Designing a minibinder for a putative pre-16S rRNA nuclease

The target is a putative pre-16S rRNA nuclease from Desulfurobacteriaceae, or possibly one domain of it.

Target sequence: MKRVMALDVGFKKIGIAVSDPLLLTANPHSIIYRKSNKETFSKLLELIEKLDVGKIIIGIPISSEGKETKMAEKIKKFALKLDSFLKERGKKIEIVFIDESYSSLEAKELCRFLGKTEKEEIDDIAAALMLKEWLKVSTMY

The starting design, a helical minibinder of 67 residues: SEEERRRLFYEFADRLRPAYDKALQSGNPALEAQIRAAAQQVQRFQANGRPSPEELRAIIERIERAA

Folding the sequences together gives this model.
């Protein structure tokens, strides 16, 4: 079975988490420091191929009123460009969005549980929490 | 308890993963299917506590011996 990759897309950084091939666990993987879209997408493609990724989930912030935030708009534009980049290279990978409302606070609590310091980068842990929630929902069907 | 169920879930997942890798390497489709079915049972256990941990351990031990 192909892995699922989760992206926590920020202005400067992208947190990356991946599932196991049985889609049971969500594992923090790495953080990409964004440069040009071409460089960033090329790094993502390398991981997609190395890890045999078949689906990408991307966290977006949605307001309590259901309105799309400016950050959500930027993330969706990022996803459209990524999708085009992957399709041009023969990759059929579904991109799905998920609400990321609580990921940062939960990431800090997970860091304490795992014994990590709070000054470390946590973007990949935030991505893993989103992926964990997505995997949990997918088992309901 | 819910906390115990979470710990057992990760134990079972961590045991199934290397067995699945071995089954893929050996090209054993029947064992691959058994491991995928066991993974679904582990997911159900996380959701509602069933099958029991004892049943899941027996399933996983059988898989590990076959892998």
């Amino acid at each position: 079975m192909k892995r699922v990759m989760a992206l926590d897309v920020g202005f400067k950084k992208i947190g990356i988490a991946v599932s196991d091939p049985l889609l049971l666990t969500a594992n923090p993987h790495s953080i990409i420091y964004r440069k040009s879209n071409k460089e960033t997408f090329s790094k993502l493609l390398e991981l997609i191929e190395k890890l045999d990724v078949g689906k990408i989930i991307i966290g977006i912030p949605i307001s309590s009123e259901g309105k799309e935030t400016k950050m959500a708009e930027k993330i969706k534009k990022f996803a459209l460009k990524l999708d085009s980049f992957l399709k041009e290279r023969g990759k059929k990978i579904e991109i799905v969005f998920i609400d990321e409302s609580y990921s940062s606070l939960e990431a800090k609590e997970l860091c304490r549980f795992l014994g990590k310091t709070e000054k470390e980068e946590i973007d990949d842990i935030a991505a893993a929490l989103m992926l964990k929630e997505w995997l949990k929902v997918s088992t309901m069907y | 308890s819910e906390e115990e169920r979470r710990r057992l879930f990760y134990e079972f997942a961590d045991r199934l993963r290397p067995a699945y890798d071995k089954a893929l390497q050996s090209g054993n489709p029947a064992l691959e299917a058994q491991i995928r079915a066991a993974a679904q049972q582990v997911q159900r256990f996380q959701a509602n506590g069933r099958p029991s941990p004892e049943e899941l351990r027996a399933i996983i031990e059988r898989i590990e011996r076959a892998a």

The site on the target includes a leucine-rich loop (D20, P21, L22, L23 and L24), the strand residue T25, and a helix bearing K132, L135, K136 and T139, along with the loop residues M1, D52 and M140. All structures here, and all verdicts on whether binding rises, falls or holds, come from computation rather than measurement.

Each step mutates the parent, meaning the best binder so far. The first parent is the starting design, which has no reliably modelled position on the target.

1. What follows from R to E at position 36 in helix 2 and P to A at position 53 in helix 3? Neither old residue has assignable contacts. Result: A predicted loss. The variant cannot be placed reliably either, so contacts offer no explanation.

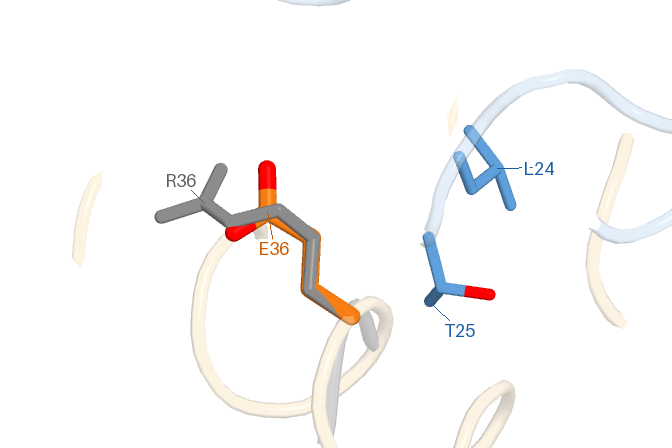
R to E at position 36 near target L24 and T25, with the old binder laid onto the new pose, the old side chain gray, the new one orange and target residues blue. The close-ups each come from a single predicted structure, whose polar contacts are dashed; some don't hold up in repeat predictions, and the text doesn't count them.

2. Still without known contacts, how does the parent respond to Y to M at position 10 in helix 1, plus A to N at position 37, Q to W at position 43 and R to A at position 44 in helix 2? Result: The set brings a predicted loss. No dependable complex emerges to show why.

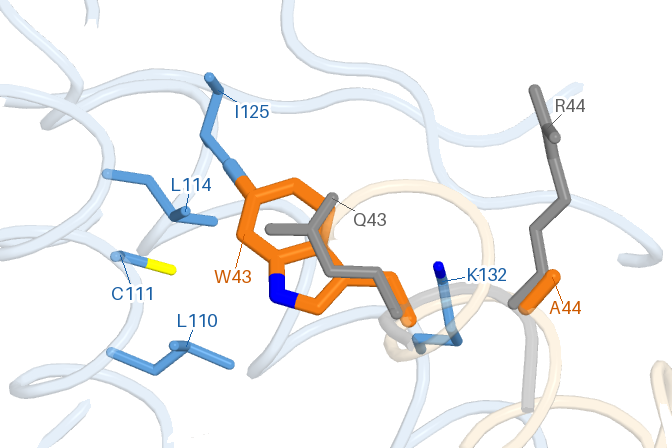
Q to W at position 43 and R to A at position 44, overlaid near target L110, C111, L114, I125 and K132.

3. What if two alanines with no established partners grow, through A to T at position 13 in helix 1 and A to Y at position 39 in helix 2? Result: A loss is predicted, and the starting design remains the parent. Placement is still uncertain, as is the cause.

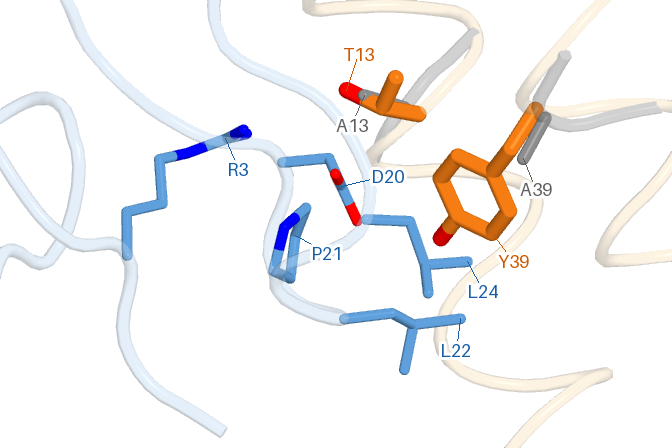
A to T at position 13 and A to Y at position 39, overlaid near target D20, P21, L22 and L24.

4. What comes of F to Y at position 9 and L to R at position 24 in helix 1, with Q to R at position 43 and A to V at position 47 in helix 2? The old contacts are again unknown. Result: A predicted gain makes this the parent, now with a defined binding mode. Binder Y9 lies against target L24 and hydrogen-bonds to its backbone. Binder R43 rests on target L23, L24 and T139, and V47 meets target K136 and M140, while binder R24 finds no lasting partner. The added hydroxyl and packing may anchor the binder, but no single mutation can be credited.

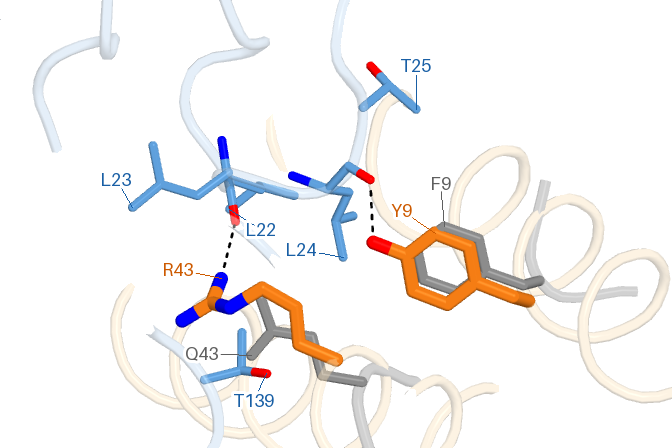
Q to R at position 43 and F to Y at position 9, with target L22, L23, L24, T25 and T139.

5. Binder Y20, in helix 1, sits against target L22. What does Y to L at position 20 do? Result: It causes a large predicted loss. The binder can no longer be placed with confidence, suggesting that a smaller hydrophobic group cannot stand in for tyrosine's ring and hydroxyl.

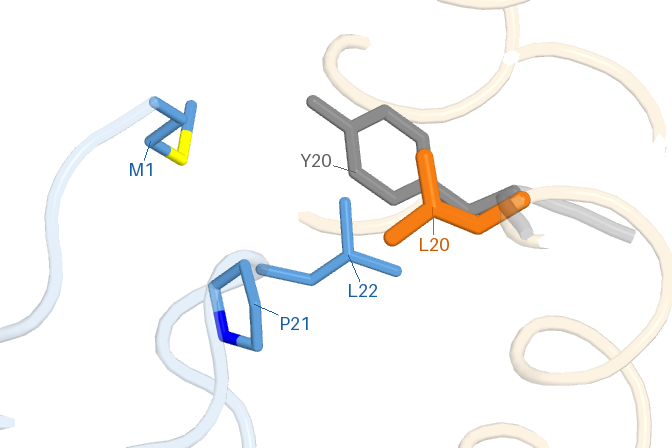
Y to L at position 20, laid onto the parent's pose beside target M1, P21 and L22.

6. Binder R44, in helix 2, grazes target T139. How does R to L at position 44 fare? Result: The predicted loss is large, and the binding mode becomes uncertain. So light a contact does not explain this. Arginine may matter for the binder's own surface charge or structure.

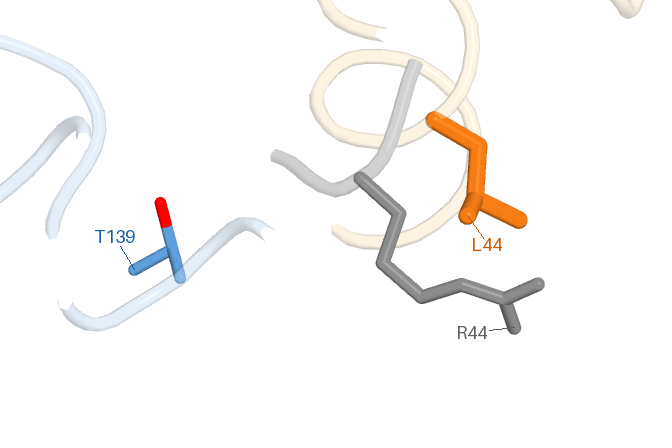
R to L at position 44, with target T139.

7. In helix 1, binder L16 brushes target L22 and L24, and R17 rests on target D20. In helix 2, R43 covers target L23, L24 and T139, and Q46 meets target K136. What follows from L to N at position 16, R to E at position 17, R to E at position 43 and Q to H at position 46? Result: A large predicted loss, with no trustworthy pose. Glutamate near target D20 could be repelled, though the mutations' effects cannot be separated.

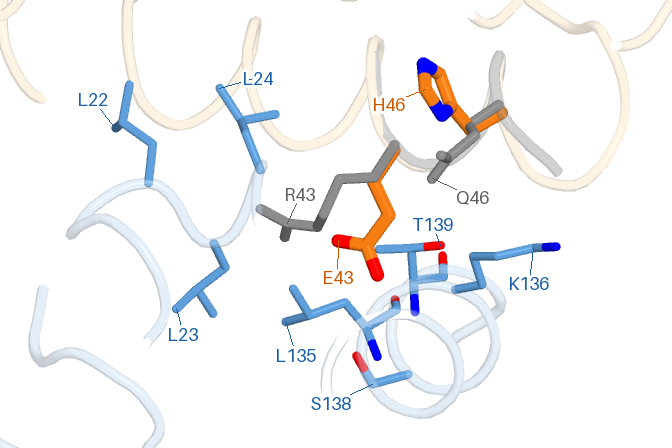
R to E at position 43 and Q to H at position 46, laid onto the parent's pose near target L23, L24, K136 and T139.

8. Binder R6, in helix 1, has no consistent target contact. What is the effect of R to E at position 6? Result: A gain is predicted, and the mutation is carried forward. E6 forms a salt bridge with target K132, and binder R43 adds a hydrogen bond to the backbone of target L135. A negative charge probably suits this lysine-bearing helix better than a positive one.

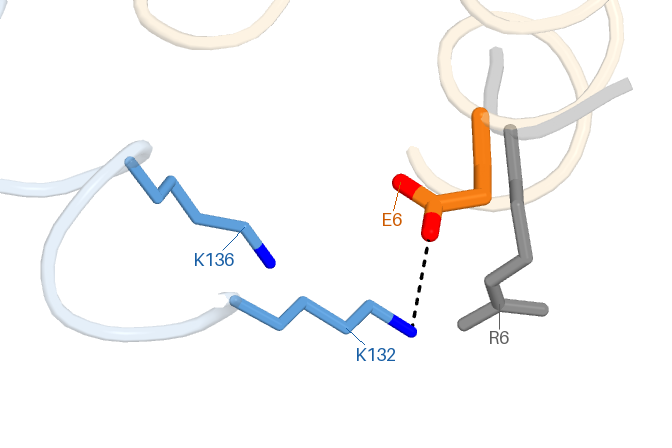
R to E at position 6, with target K132 and K136.

9. Binder R43 lies across target L23, L24 and T139 and hydrogen-bonds to target S138 and the L135 backbone. What happens with R to M at position 43? Result: A large loss is predicted, and the complex is no longer well defined. Methionine is long and flexible but lacks arginine's charge and hydrogen-bond donors, so the polar tip seems important.

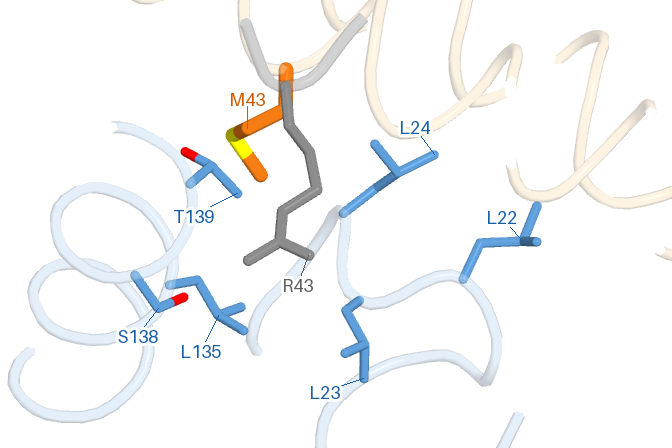
R to M at position 43, with target L22, L23, L24, L135, S138 and T139.

10. Binder Y9 and A13 both touch target L24, and Y9 also bonds to its backbone. What about Y to F at position 9 with A to Q at position 13? Result: The pair gives a large predicted loss and no reliable placement. Removing the hydroxyl, crowding the target leucine with glutamine, or both could be responsible.

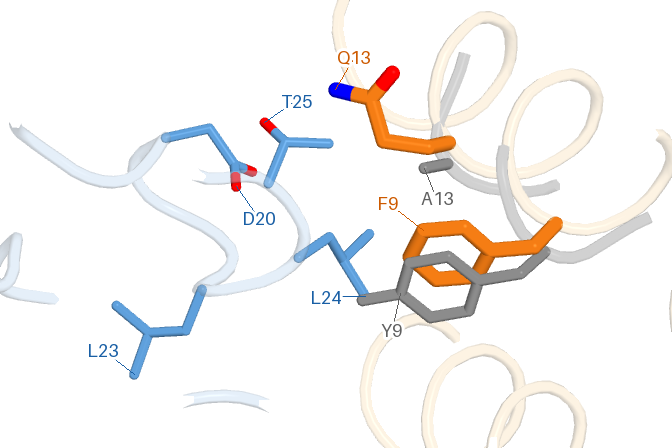
Y to F at position 9 and A to Q at position 13, with target D20, L23, L24 and T25.

11. Binder A39 sits against target L22 and L24, while R43 contacts the target's loop and helix. How do A to Y at position 39 and R to I at position 43 fare? Result: They produce a large predicted loss, leaving the pose unresolved. Isoleucine cannot make arginine's side-chain hydrogen bonds, and tyrosine may be too bulky beside the leucines.

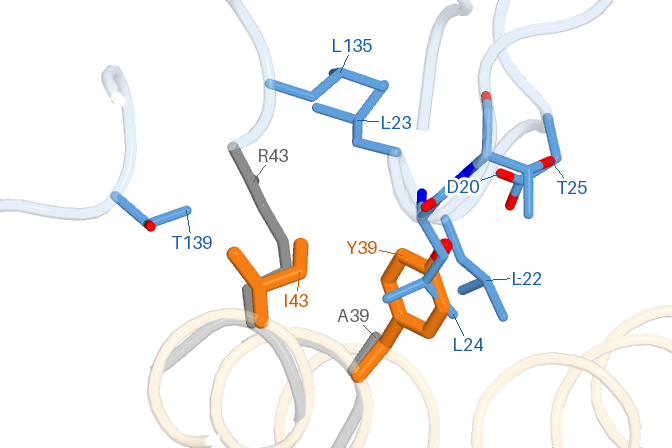
A to Y at position 39 and R to I at position 43, laid onto the parent's pose near target L22, L23, L24, L135 and T139.

12. Binder R24, in helix 1, lightly contacts target P21. What does R to Y at position 24 do? Result: Predicted binding is essentially unchanged, and the parent keeps arginine. The tyrosine makes no persistent contact, which suggests a position at the edge of the interface.

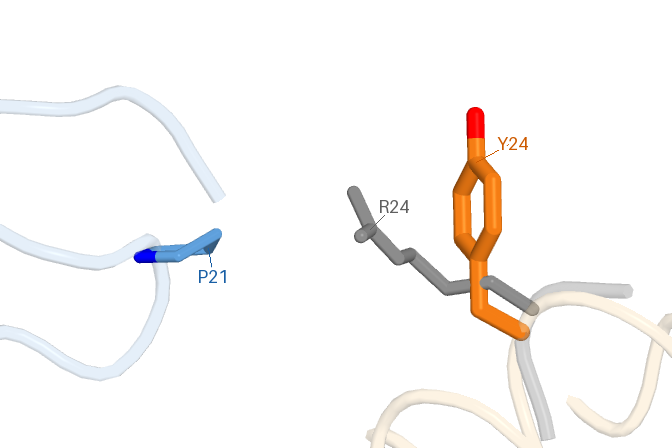
R to Y at position 24, with target P21.

13. Binder A13 touches target L24, and A39 touches target L22 and L24. What comes of A to I at position 13 and A to V at position 39? Result: A large predicted loss, without a credible pose. Both replacements are hydrophobic but larger and branched, so one or both may not fit. They also favor helices less than alanine does.

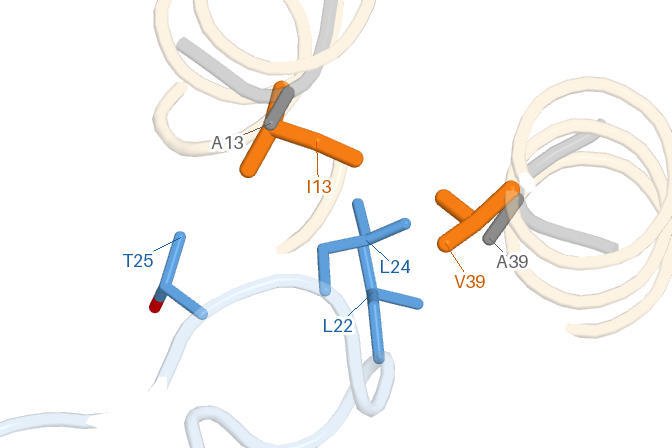
A to I at position 13 and A to V at position 39, laid onto the parent's pose near target L22, L24 and T25.

14. Binder E6 pairs with target K132, and Y9 packs and hydrogen-bonds at target L24. What follows from E to Q at position 6 with Y to F at position 9? Result: The prediction is a large loss, with uncertain placement. The mutations remove a charge and a hydroxyl used in polar contacts. F9 also appears in step 10, which casts suspicion on it without isolating it.

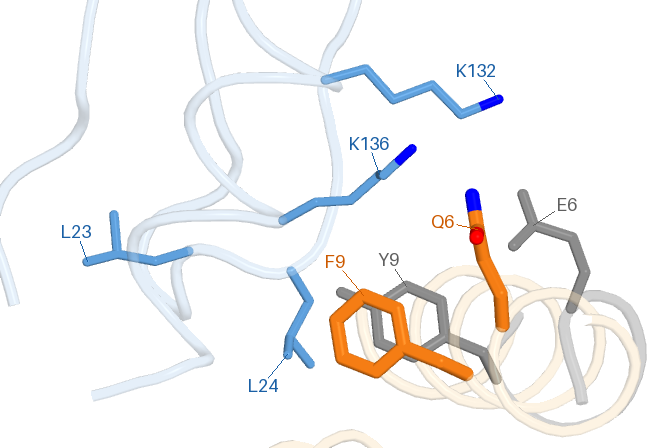
E to Q at position 6 and Y to F at position 9, with target L23, L24, K132 and K136.

15. In helix 2, binder R36 rests on target M1 and Q46 on target K136. How do R to E at position 36 and Q to R at position 46 fare? Result: Both enter the parent on a predicted gain. E36 still meets target M1, while R46 skims target L24, K132 and K136. Binder R43 trades its hydrogen bond to the target L135 backbone for one to the L22 backbone and stops packing against L23, and binder V42 leaves target L24. These shifts do not clearly explain the gain. E36 was also part of the predicted loss in step 1, on a different parent.

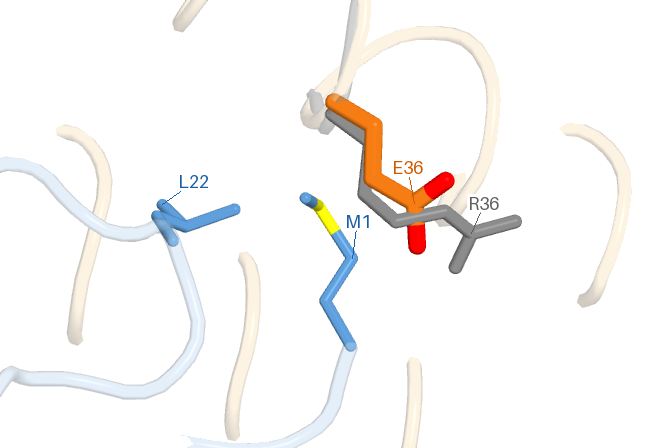
R to E at position 36, with target M1 and L22.

16. Binder E6, R24 and V47 now graze target K132, P21 and K136, respectively, while R43 lies on target L24 and bonds to the L22 and L23 backbone. What happens with E to D at position 6, R to K at position 24, R to N at position 43 and V to F at position 47? Result: A large loss is predicted, and no clear binding mode remains. Asparagine may be too short to replace R43, although the other mutations could contribute.

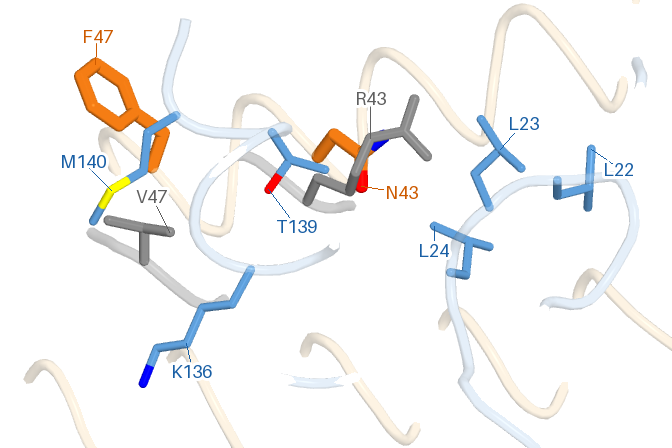
R to N at position 43 and V to F at position 47, with target L22, L23, L24, K136, T139 and M140.

17. Binder I35, in helix 2, leans on target L22. What is the effect of I to W at position 35? Result: Predicted binding holds about level, so isoleucine stays. W35 only brushes target L22. Binder L16 and R17 gain packing against target L24 and T25, respectively, but binder R24 nears the like-charged target R3. These effects may cancel.

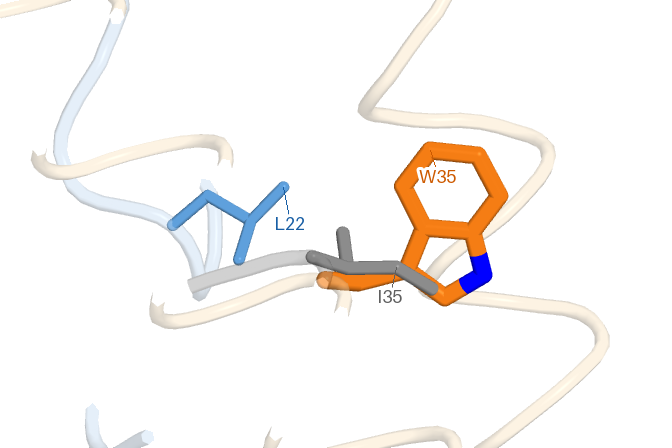
I to W at position 35, with target L22.

18. Binder R46 makes glancing contact with target L24, K132 and K136. What does R to A at position 46 do? Result: It brings a predicted loss and is not kept. A46 has no stable target contact. Binder V42 returns to target L24, and R43 gains a hydrogen bond to target T139 but loses the one to the L22 backbone. A longer side chain at position 46 may help seat helix 2.

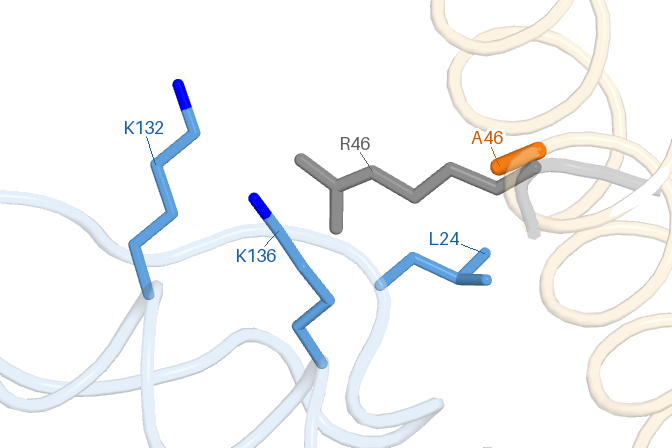
R to A at position 46, with target L24, K132 and K136.

19. Binder R17, in helix 1, just reaches target D20 and L22. How does R to I at position 17 fare? Result: A predicted gain, and the mutation is kept. I17 settles against target D20. Arginine might seem the natural partner for aspartate, but it formed no salt bridge here, and a compact side chain probably fits more closely.

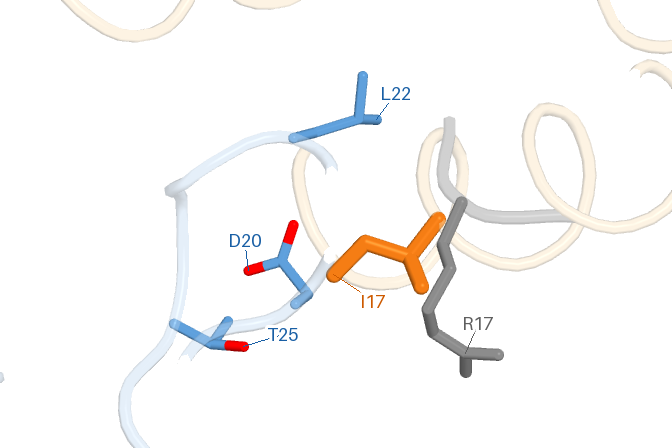
R to I at position 17, with target D20, L22 and T25.

The best design comes from step 19 and carries the mutations of steps 4, 8, 15 and 19: E6, Y9, I17, R24, E36, R43, R46 and V47. It shows a large predicted gain over the start and has a confidently modelled interface.

Final sequence: SEEERERLYYEFADRLIPAYDKARQSGNPALEAQIEAAAQQVRRFRVNGRPSPEELRAIIERIERAA

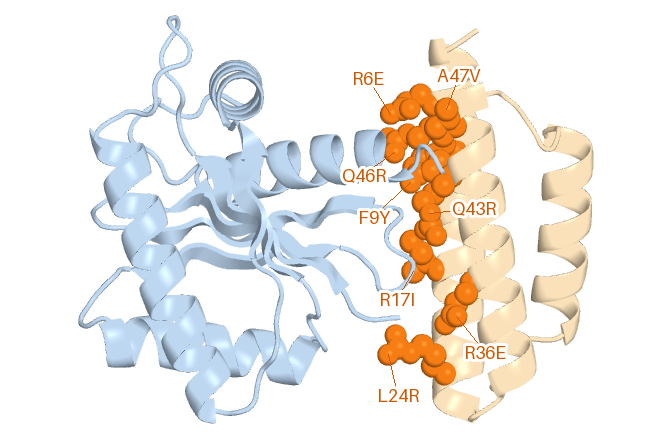
The whole final complex, with the target pale blue, the binder pale orange and side chains that differ from the start as orange spheres.

The predictions favor a binder whose first two helices enclose the target's L22 and L24 and hydrogen-bond to that loop's backbone. Binder Y9 bonds to the backbone at target L24, and R43 at target L22. Binder Y20 covers target P21 and L22 and bonds to the M1 backbone. Single mutations support arginine at position 43 and tyrosine at position 20, whereas the case for Y9 rests on combined changes. Close to the leucines, the models favor alanine at positions 13 and 39, though neither was tested alone. Isoleucine at position 17 suits the contact with target D20.

Along the target's helix, the predictions favor acidic residues early in binder helix 1. E6 pairs with target K132 when introduced, although in the final model the salt bridge runs from binder E2 to target K136. The long side chain of binder R46 also reaches K136, and the nonpolar V47 meets target M140. Binder positions 24 and 35 each tolerate an aromatic replacement without predicted benefit.

The predictions argue against replacing binder R43, putting leucine at position 20 or 44, and trimming position 46 to alanine. With less certainty, they also disfavor removing the Y9 hydroxyl or adding bulk at positions 13 and 39.